# Antibody Fv variants against cysteine-rich DPF motif domain-containing protein 1

Target, cysteine-rich DPF motif domain-containing protein 1: MEDRKNTEKTTFKCSLCDFTSRYDYYGRNPPFSKSIVLLEDAYLIQDPFSPTQSHLTIGSNCTLCSADVCVGQNCSIFYTKRFCIPCVKKNITEFPDEIKTELNKR

Starting Fv, with heavy (H:) and light (L:) chains each numbered sequentially: VH: QVQLQESGPGLVKPSQTLSLTCSFSGFPPTEKMYNRGWIRQPSGKGLEWLAHIVSYDRKDYNPSLKSRLTISKDTSKNQVSLKITSVTAADTAVYFCAHGRILEGGFGYWGQGTLVTVSS VL: DIQMTQSTSSLSASVGDRVTITCRASQSIYGGLNWYQQKPGKAVKLLIYYASKLYSGVPSRFSGSGSGTDYTLTISSLQQEDFATYFCQQDHFYAWTFGQGTKLEIK

Predicted complex (target, then binder):
Amino acid sequence: MEDRKNTEKTTFKCSLCDFTSRYDYYGRNPPFSKSIVLLEDAYLIQDPFSPTQSHLTIGSNCTLCSADVCVGQNCSIFYTKRFCIPCVKKNITEFPDEIKTELNKR
Amino acid sequence: QVQLQESGPGLVKPSQTLSLTCSFSGFPPTEKMYNRGWIRQPSGKGLEWLAHIVSYDRKDYNPSLKSRLTISKDTSKNQVSLKITSVTAADTAVYFCAHGRILEGGFGYWGQGTLVTVSS
Amino acid sequence: DIQMTQSTSSLSASVGDRVTITCRASQSIYGGLNWYQQKPGKAVKLLIYYASKLYSGVPSRFSGSGSGTDYTLTISSLQQEDFATYFCQQDHFYAWTFGQGTKLEIK
Repeated sequence: MEDRKNTEKTTFKCSLCDFTSRYDYYGRNPPFSKSIVLLEDAYLIQDPFSPTQSHLTIGSNCTLCSADVCVGQNCSIFYTKRFCIPCVKKNITEFPDEIKTELNKR
Repeated sequence: QVQLQESGPGLVKPSQTLSLTCSFSGFPPTEKMYNRGWIRQPSGKGLEWLAHIVSYDRKDYNPSLKSRLTISKDTSKNQVSLKITSVTAADTAVYFCAHGRILEGGFGYWGQGTLVTVSS
Repeated sequence: DIQMTQSTSSLSASVGDRVTITCRASQSIYGGLNWYQQKPGKAVKLLIYYASKLYSGVPSRFSGSGSGTDYTLTISSLQQEDFATYFCQQDHFYAWTFGQGTKLEIK
């Protein structure tokens, strides 16, 4: 019933699906990868099969509603900033036509 | 066409709460992705960002002032309000409201500003 | 907080001059840099956003450039109405911050 592990301080959970994961860094200037330029705060995890400087973006905050959303194509889209799919659909007329096309593929 | 109008008390006594309201008119009703917020300028000094609200519920505050600031909106009136608690003489400034499009940067529209003086 | 520095607080120039105003960030802001014009008694105007993009309705004599920590605003041929104070502002990092301003005066 009750979760006895204290994993919440480093755990990411998507607001739109059941995706959860630990993360190693939250922010936009990770100190261990100078080749990555993040335009927004993001949740990063080290690739478990590549122990070097490899990190993966697993999620971030929706620009419009602040919800934690994973990078899965049913949950969010990146266009200059990350937006959750529900907010994109509510505001579709303000996005360029290529975003409308991208949503139709999904 | 586009108009931003600040409304405020002019004079506020120390330790009181400063309340400001901005009315927004002339924007297309289909524009839904914007920031609206507040910037202040003490006499002869630079500009200081205070807070903004995104067209949904996201609110961002200047971290140095966050404990004293509350931003809110009234969508039915197209108004955004700011409260600053426990004011001092350091809060004397011209207060501007502003509007910016999220897929652009910065604030494309500013009000004329309203002077607020904190004095006993 | 990201500190924005405009090294020149005041600049004198004549109509027709090419004018350059500089702005430096205390760390890289990745092009999240805007330029504003302020005149007494008038609403502040956005000139340039995202370092180099001209805001709608702004005359083409205004241009912006730069990257990383160093940014510039250029007025290619100064007009009488361009005498004002110019502010840079970063919006890449959470706490949006302004430079202290550069006042452009007629010589």

All structures and outcomes reported here were predicted by a model, and none was measured in an experiment.

## CDR-H1, CDR-H2 and CDR-L3

In round 1, H:Y56F decreased predicted affinity relative to the starting Fv. H:Tyr56 had rested against target Leu64 and Asn91 and hydrogen-bonded to the latter. Phenylalanine lacks the hydroxyl, so losing that bond was a plausible cause, although the variant could not be placed reliably.

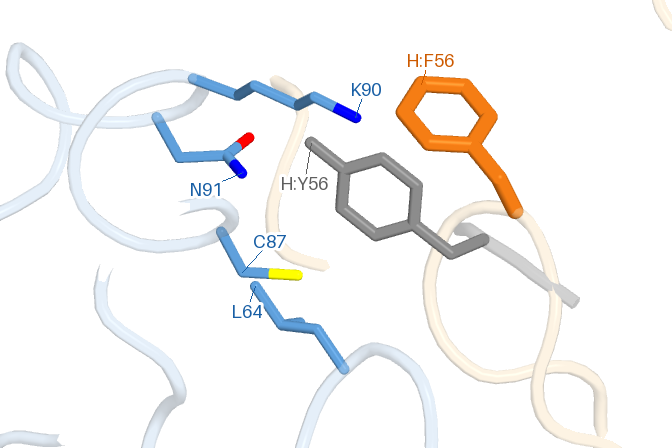
H:Y56F overlaid on the earlier pose, with the old side chain gray, the new one orange and target residues, including Leu64 and Asn91, blue. Dashes in these pictures mark polar contacts in a single prediction; only those that persist from model to model count as bonds in the text.

Round 2 tested H:M33K, which was predicted to impair binding. H:Met33 had nestled among target Leu64, Phe83, Asn91, Glu94 and Phe95, with its backbone hydrogen-bonded to Glu94. The variant gave no dependable structure, but this largely nonpolar patch probably disfavored lysine's charged tip.

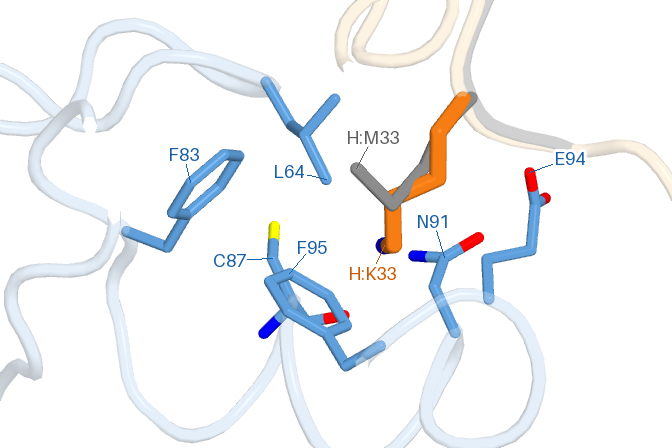
H:M33K overlaid on the earlier pose near target Leu64, Phe83 and Phe95.

L:F93D, in round 3, left computed binding about the same and was not kept. The phenylalanine had lain against target Arg28 and Asn29, whereas aspartate formed a salt bridge with Arg28. Elsewhere, H:Ile102 gained contact with target Phe83. The new interactions may simply have offset the lost packing.

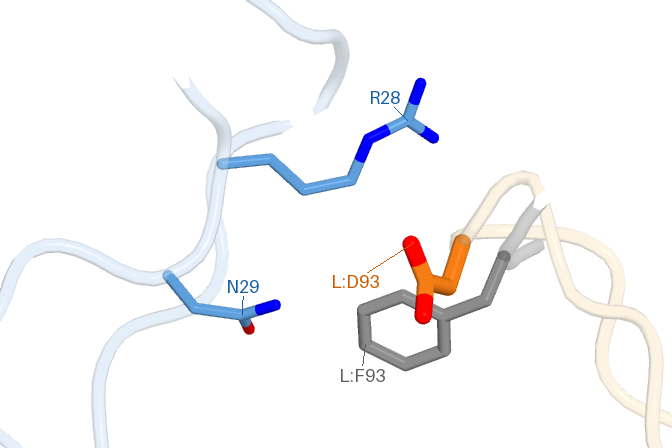
L:F93D beside target Arg28 and Asn29.

The predicted effect of H:M33H in round 4 was negative. The histidine's position was uncertain, but a rigid, polar ring presumably fitted less well than flexible methionine among target Leu64, Phe83 and Phe95. The starting Fv remained the working design.

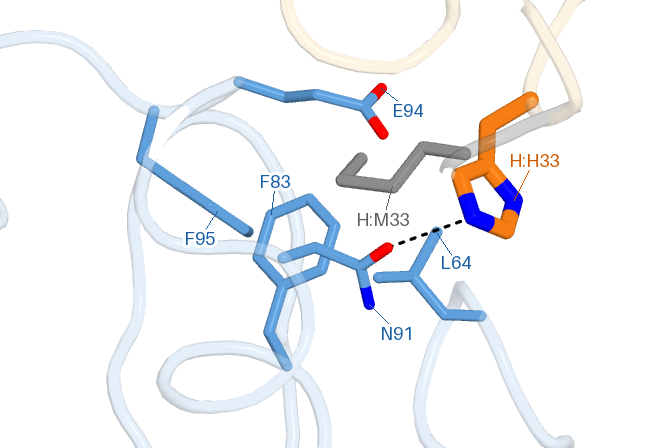
H:M33H with target Leu64, Phe83 and Phe95.

With H:V54N in round 5, predicted affinity increased greatly, and the variant became the working design. Valine in CDR-H2 had offered target Leu64 only nonpolar contact. Asparagine hydrogen-bonded to the backbone of target Thr63 and Leu64, and H:Ile102 came into contact with target Phe83. The gain likely arose because an amide can pair with exposed main-chain groups, which valine's side chain cannot do.

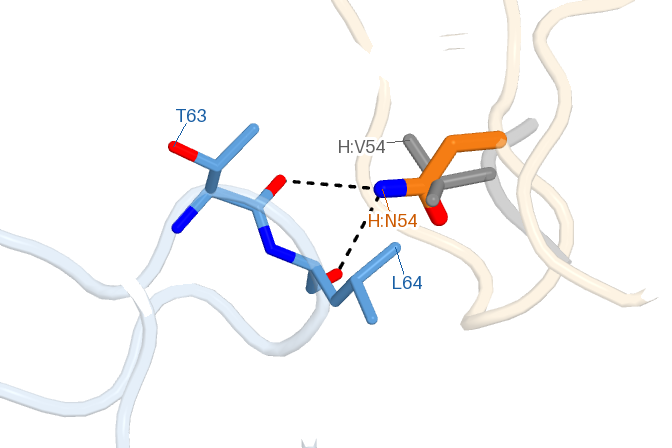
H:V54N next to target Thr63 and Leu64.

## Light-chain aromatic residues

Round 6 introduced L:F93V, which was predicted to be harmless but of no benefit, and was set aside. In the working design, L:Phe93 now leaned on target Val37, while valine met target Arg28 instead. One packing contact apparently replaced another of similar value.

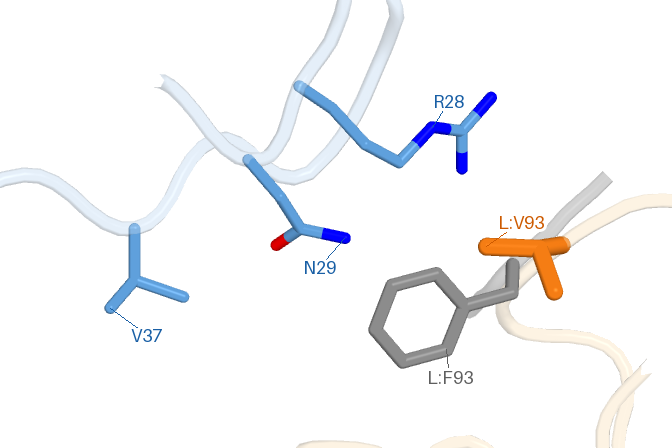
L:F93V near target Arg28, Asn29 and Val37.

Computed binding also held steady with L:Y30W in round 7, so the tyrosine stayed. Both CDR-L1 side chains lay against target Leu39, and the larger ring found no additional partner.

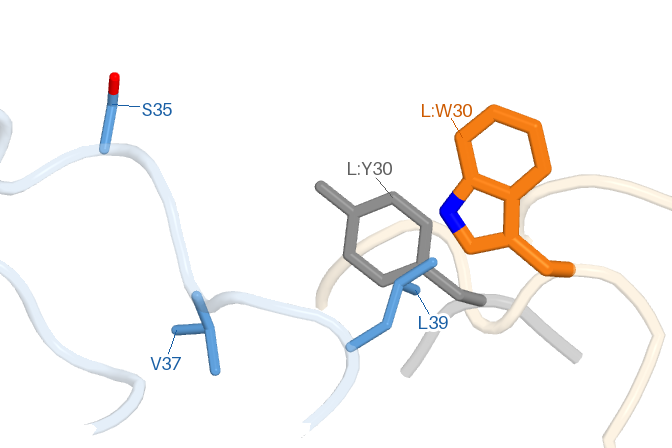
L:Y30W with target Ser35, Val37 and Leu39.

## Heavy-chain residues around target Phe83

Round 8 applied H:M33H to the design carrying H:Asn54, and computed binding went down sharply. Methionine had retained its contacts there, including target Leu64, Phe83 and Phe95, whereas the histidine variant had no trustworthy placement. The CDR-H2 swap had evidently not made this site more tolerant, and methionine was kept.

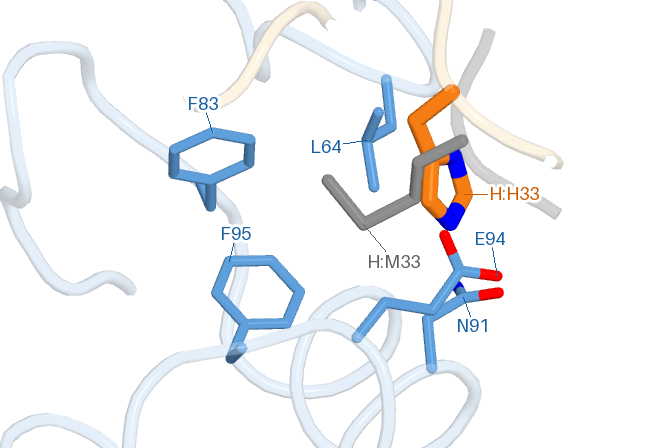
H:M33H among target Leu64, Phe83, Asn91, Glu94 and Phe95.

In round 9, H:L103D was predicted to be very harmful and was dropped. H:Leu103, in CDR-H3, had sat against the aromatic target residues Tyr79, Phe83 and Phe95. The variant's binding mode was unresolved, but aspartate would be expected to give up that packing and to shed water at a high cost.

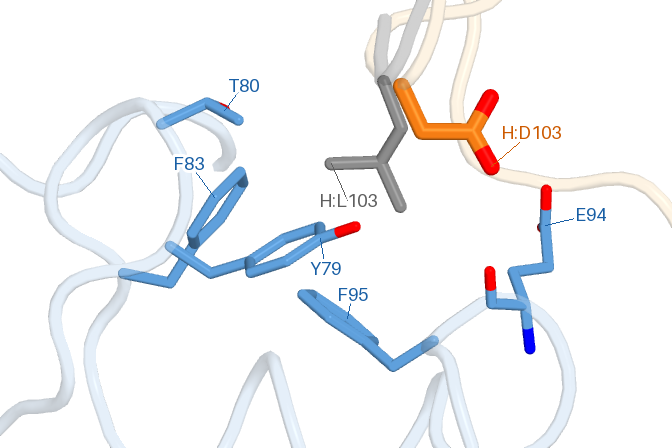
H:L103D overlaid on the earlier pose near target Tyr79, Phe83 and Phe95.

## CDR-L1 and CDR-L3

The paired swaps of round 10, L:Y30V+L:Y94K, were predicted to improve binding, and both entered the working design. L:Tyr30 had contacted target Leu39, while the smaller valine reached both Val37 and Leu39, a plausible match of aliphatic surfaces. L:Tyr94 had only grazed target Arg28, and lysine made no lasting contact. Nearby, L:His92 gained a hydrogen bond and packing with Arg28. Neither swap was tested alone, so the gain could not be assigned to either.

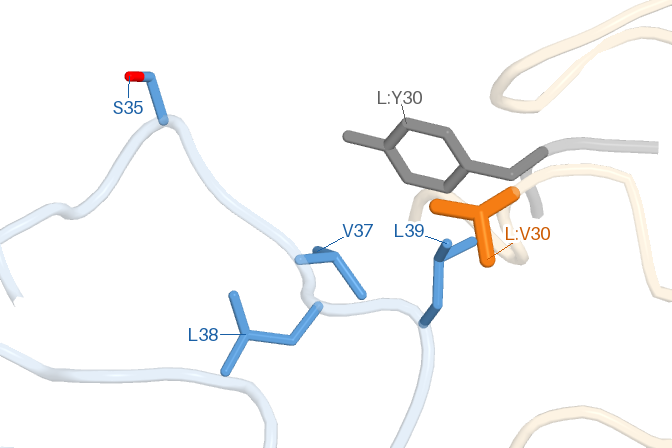
L:Y30V beside target Val37, Leu38 and Leu39.

Round 11 repeated L:F93D in this new background, with a neutral predicted effect. Phenylalanine had covered target Arg28, Asn29 and Val37, but aspartate merely brushed Arg28. L:His92 lost hydrogen bonds to Arg28 and the backbone of target Leu38, while L:Lys94 gained a salt bridge with target Asp41, perhaps in compensation. The swap was not carried forward.

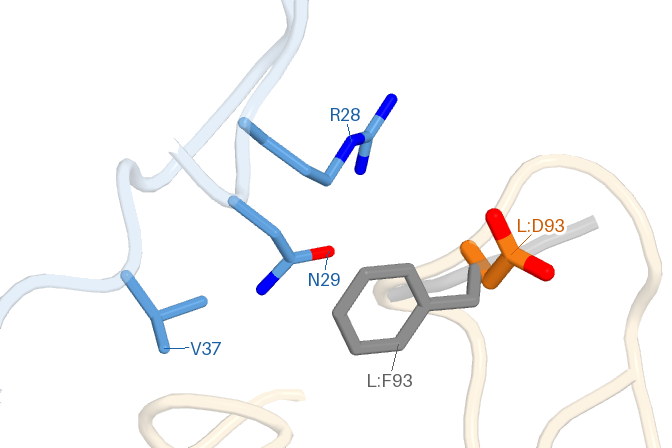
L:F93D with target Arg28, Asn29 and Val37.

## CDR-H1 and CDR-H2

Predicted affinity was essentially unchanged by H:N35R in round 12, and asparagine was retained. Neither side chain engaged the target consistently, which probably explained the tolerance. L:His92 lost a hydrogen bond to target Arg28 without evident cost.

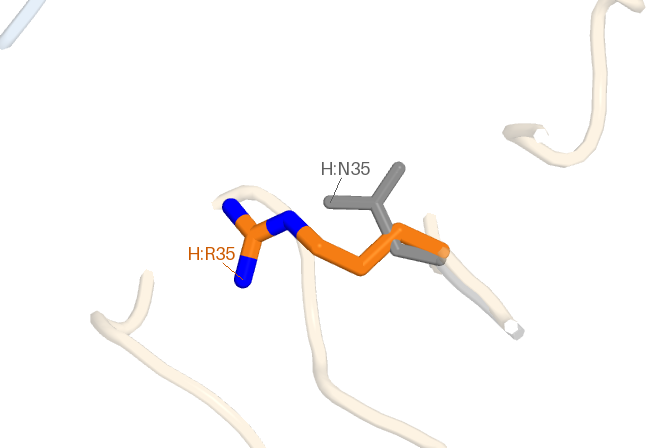
H:N35R, with no target residue close enough to be drawn.

In round 13, computed binding went up with H:R58V, which joined the working design. The arginine had only skimmed target Cys62, Thr63, Leu64 and Ser66, whereas valine settled against target Cys65. A compact nonpolar group seemed to suit this spot better than a long, charged chain with no firm partner.

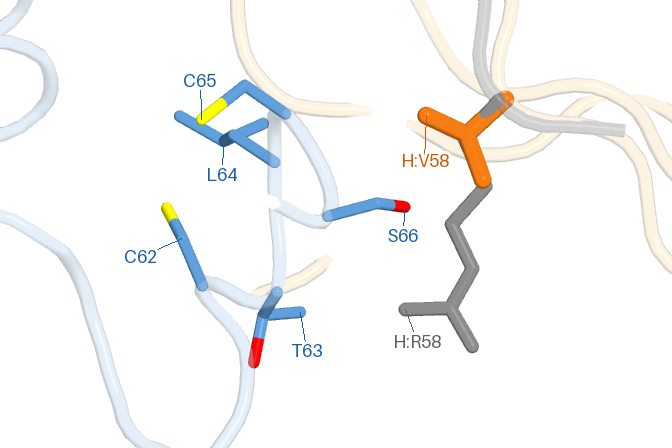
H:R58V alongside target Cys62 through Ser66.

H:M33E, in round 14, had a strongly negative predicted effect and was discarded. No reliable structure emerged to compare with methionine's fit against target Leu64, Phe83 and Phe95. Repulsion from target Glu94 may have contributed, but lysine and histidine had also been unfavorable, so the likelier common cause was a polar group in a hydrophobic site.

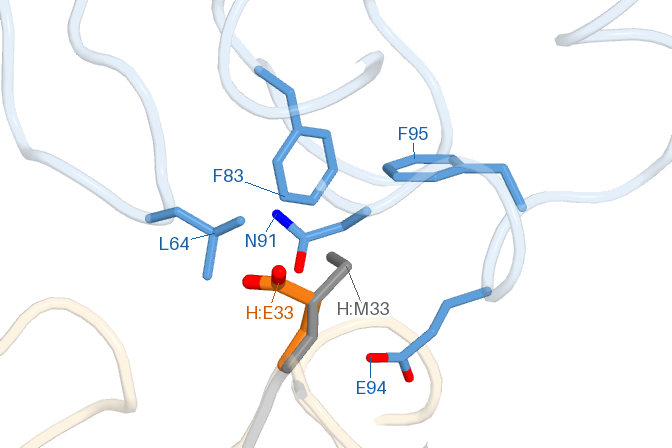
H:M33E overlaid on the earlier pose near target Phe83, Glu94 and Phe95.

Round 15 tested H:K32T+L:S28F, which made no clear difference to predicted affinity and was not adopted. H:Thr32 preserved the lysine's backbone hydrogen bond to target Glu94 and added a bond to target Asn91. L:Phe28 touched target Val37, as serine had. H:Tyr56 also gained packing with Asn91, and H:Arg101 a salt bridge with Glu94. The contacts did not explain why these additions brought no benefit.

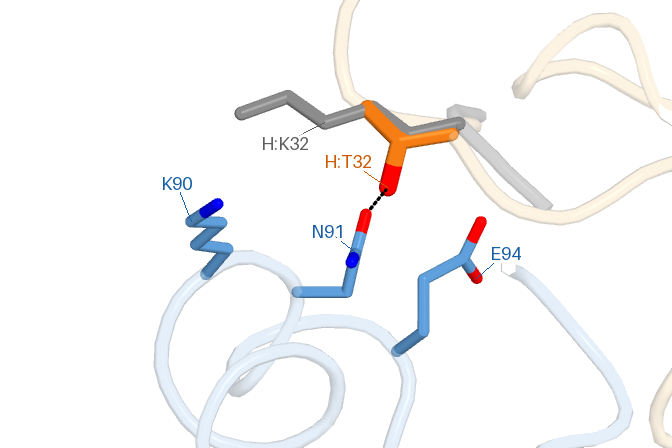
H:K32T near target Lys90, Asn91 and Glu94.

In round 16, H:T30N was predicted to be harmless, with no gain, and the working design stood. Threonine and asparagine both made only glancing contact with target Glu94, as might be expected at the rim of the interface.

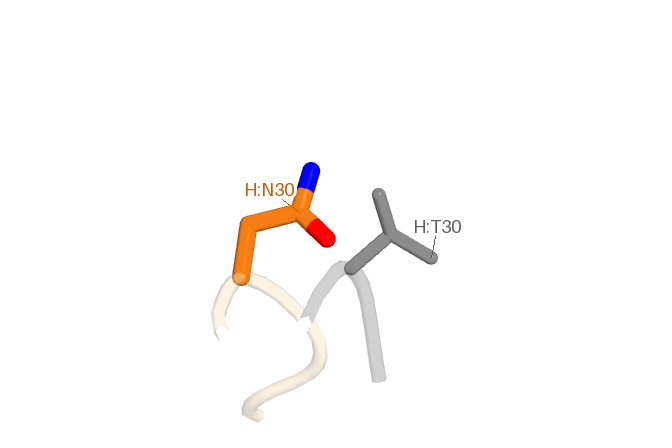
H:T30N, with no target residue within drawing distance.

## The overall interface

The best design was the one from round 13, carrying H:V54N+H:R58V+L:Y30V+L:Y94K. Its predicted binding was far better than that of the starting Fv, and its interface was modelled with confidence.

Final Fv: VH: QVQLQESGPGLVKPSQTLSLTCSFSGFPPTEKMYNRGWIRQPSGKGLEWLAHINSYDVKDYNPSLKSRLTISKDTSKNQVSLKITSVTAADTAVYFCAHGRILEGGFGYWGQGTLVTVSS VL: DIQMTQSTSSLSASVGDRVTITCRASQSIVGGLNWYQQKPGKAVKLLIYYASKLYSGVPSRFSGSGSGTDYTLTISSLQQEDFATYFCQQDHFKAWTFGQGTKLEIK

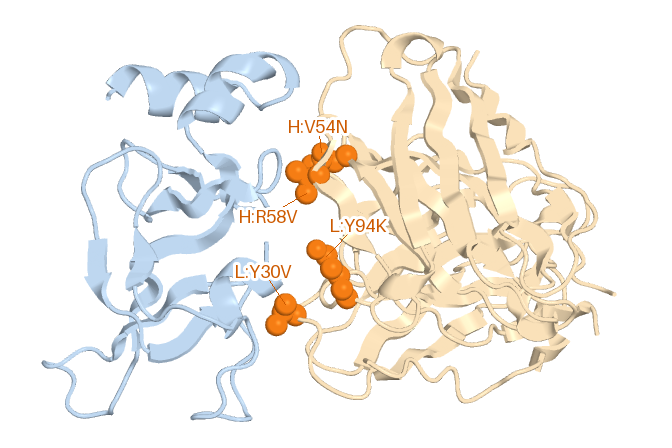
The whole final complex, with the target pale blue, the binder pale orange and side chains that differ from the start as orange spheres.

The predictions favored a hydrophobic center, with H:Met33 against target Leu64, Phe83 and Phe95, H:Leu103 against target Tyr79, Phe83 and Phe95, and H:Ile102 also on Phe83. Hydrogen bonds from the binder's backbone flanked it, linking CDR-H1 to target Glu94 and CDR-H3 to target Lys81. In CDR-H2, the preferred side chains were an amide at H:54 for the backbone of target Leu64, a tyrosine at H:56 for target Asn91, and a small nonpolar residue at H:58 for target Cys65.

The light chain was more permissive. L:His92 engaged target Arg28, Leu38 and Leu39, and L:Val30, on target Val37 and Leu39, was favored in combination with L:Lys94. Position L:93 accepted aromatic, aliphatic or acidic side chains, and extra bulk at L:30 brought no benefit. The swaps to avoid, according to the predictions, were removal of the H:Tyr56 hydroxyl and, above all, a charged or polar residue at H:33 or an acidic one at H:103.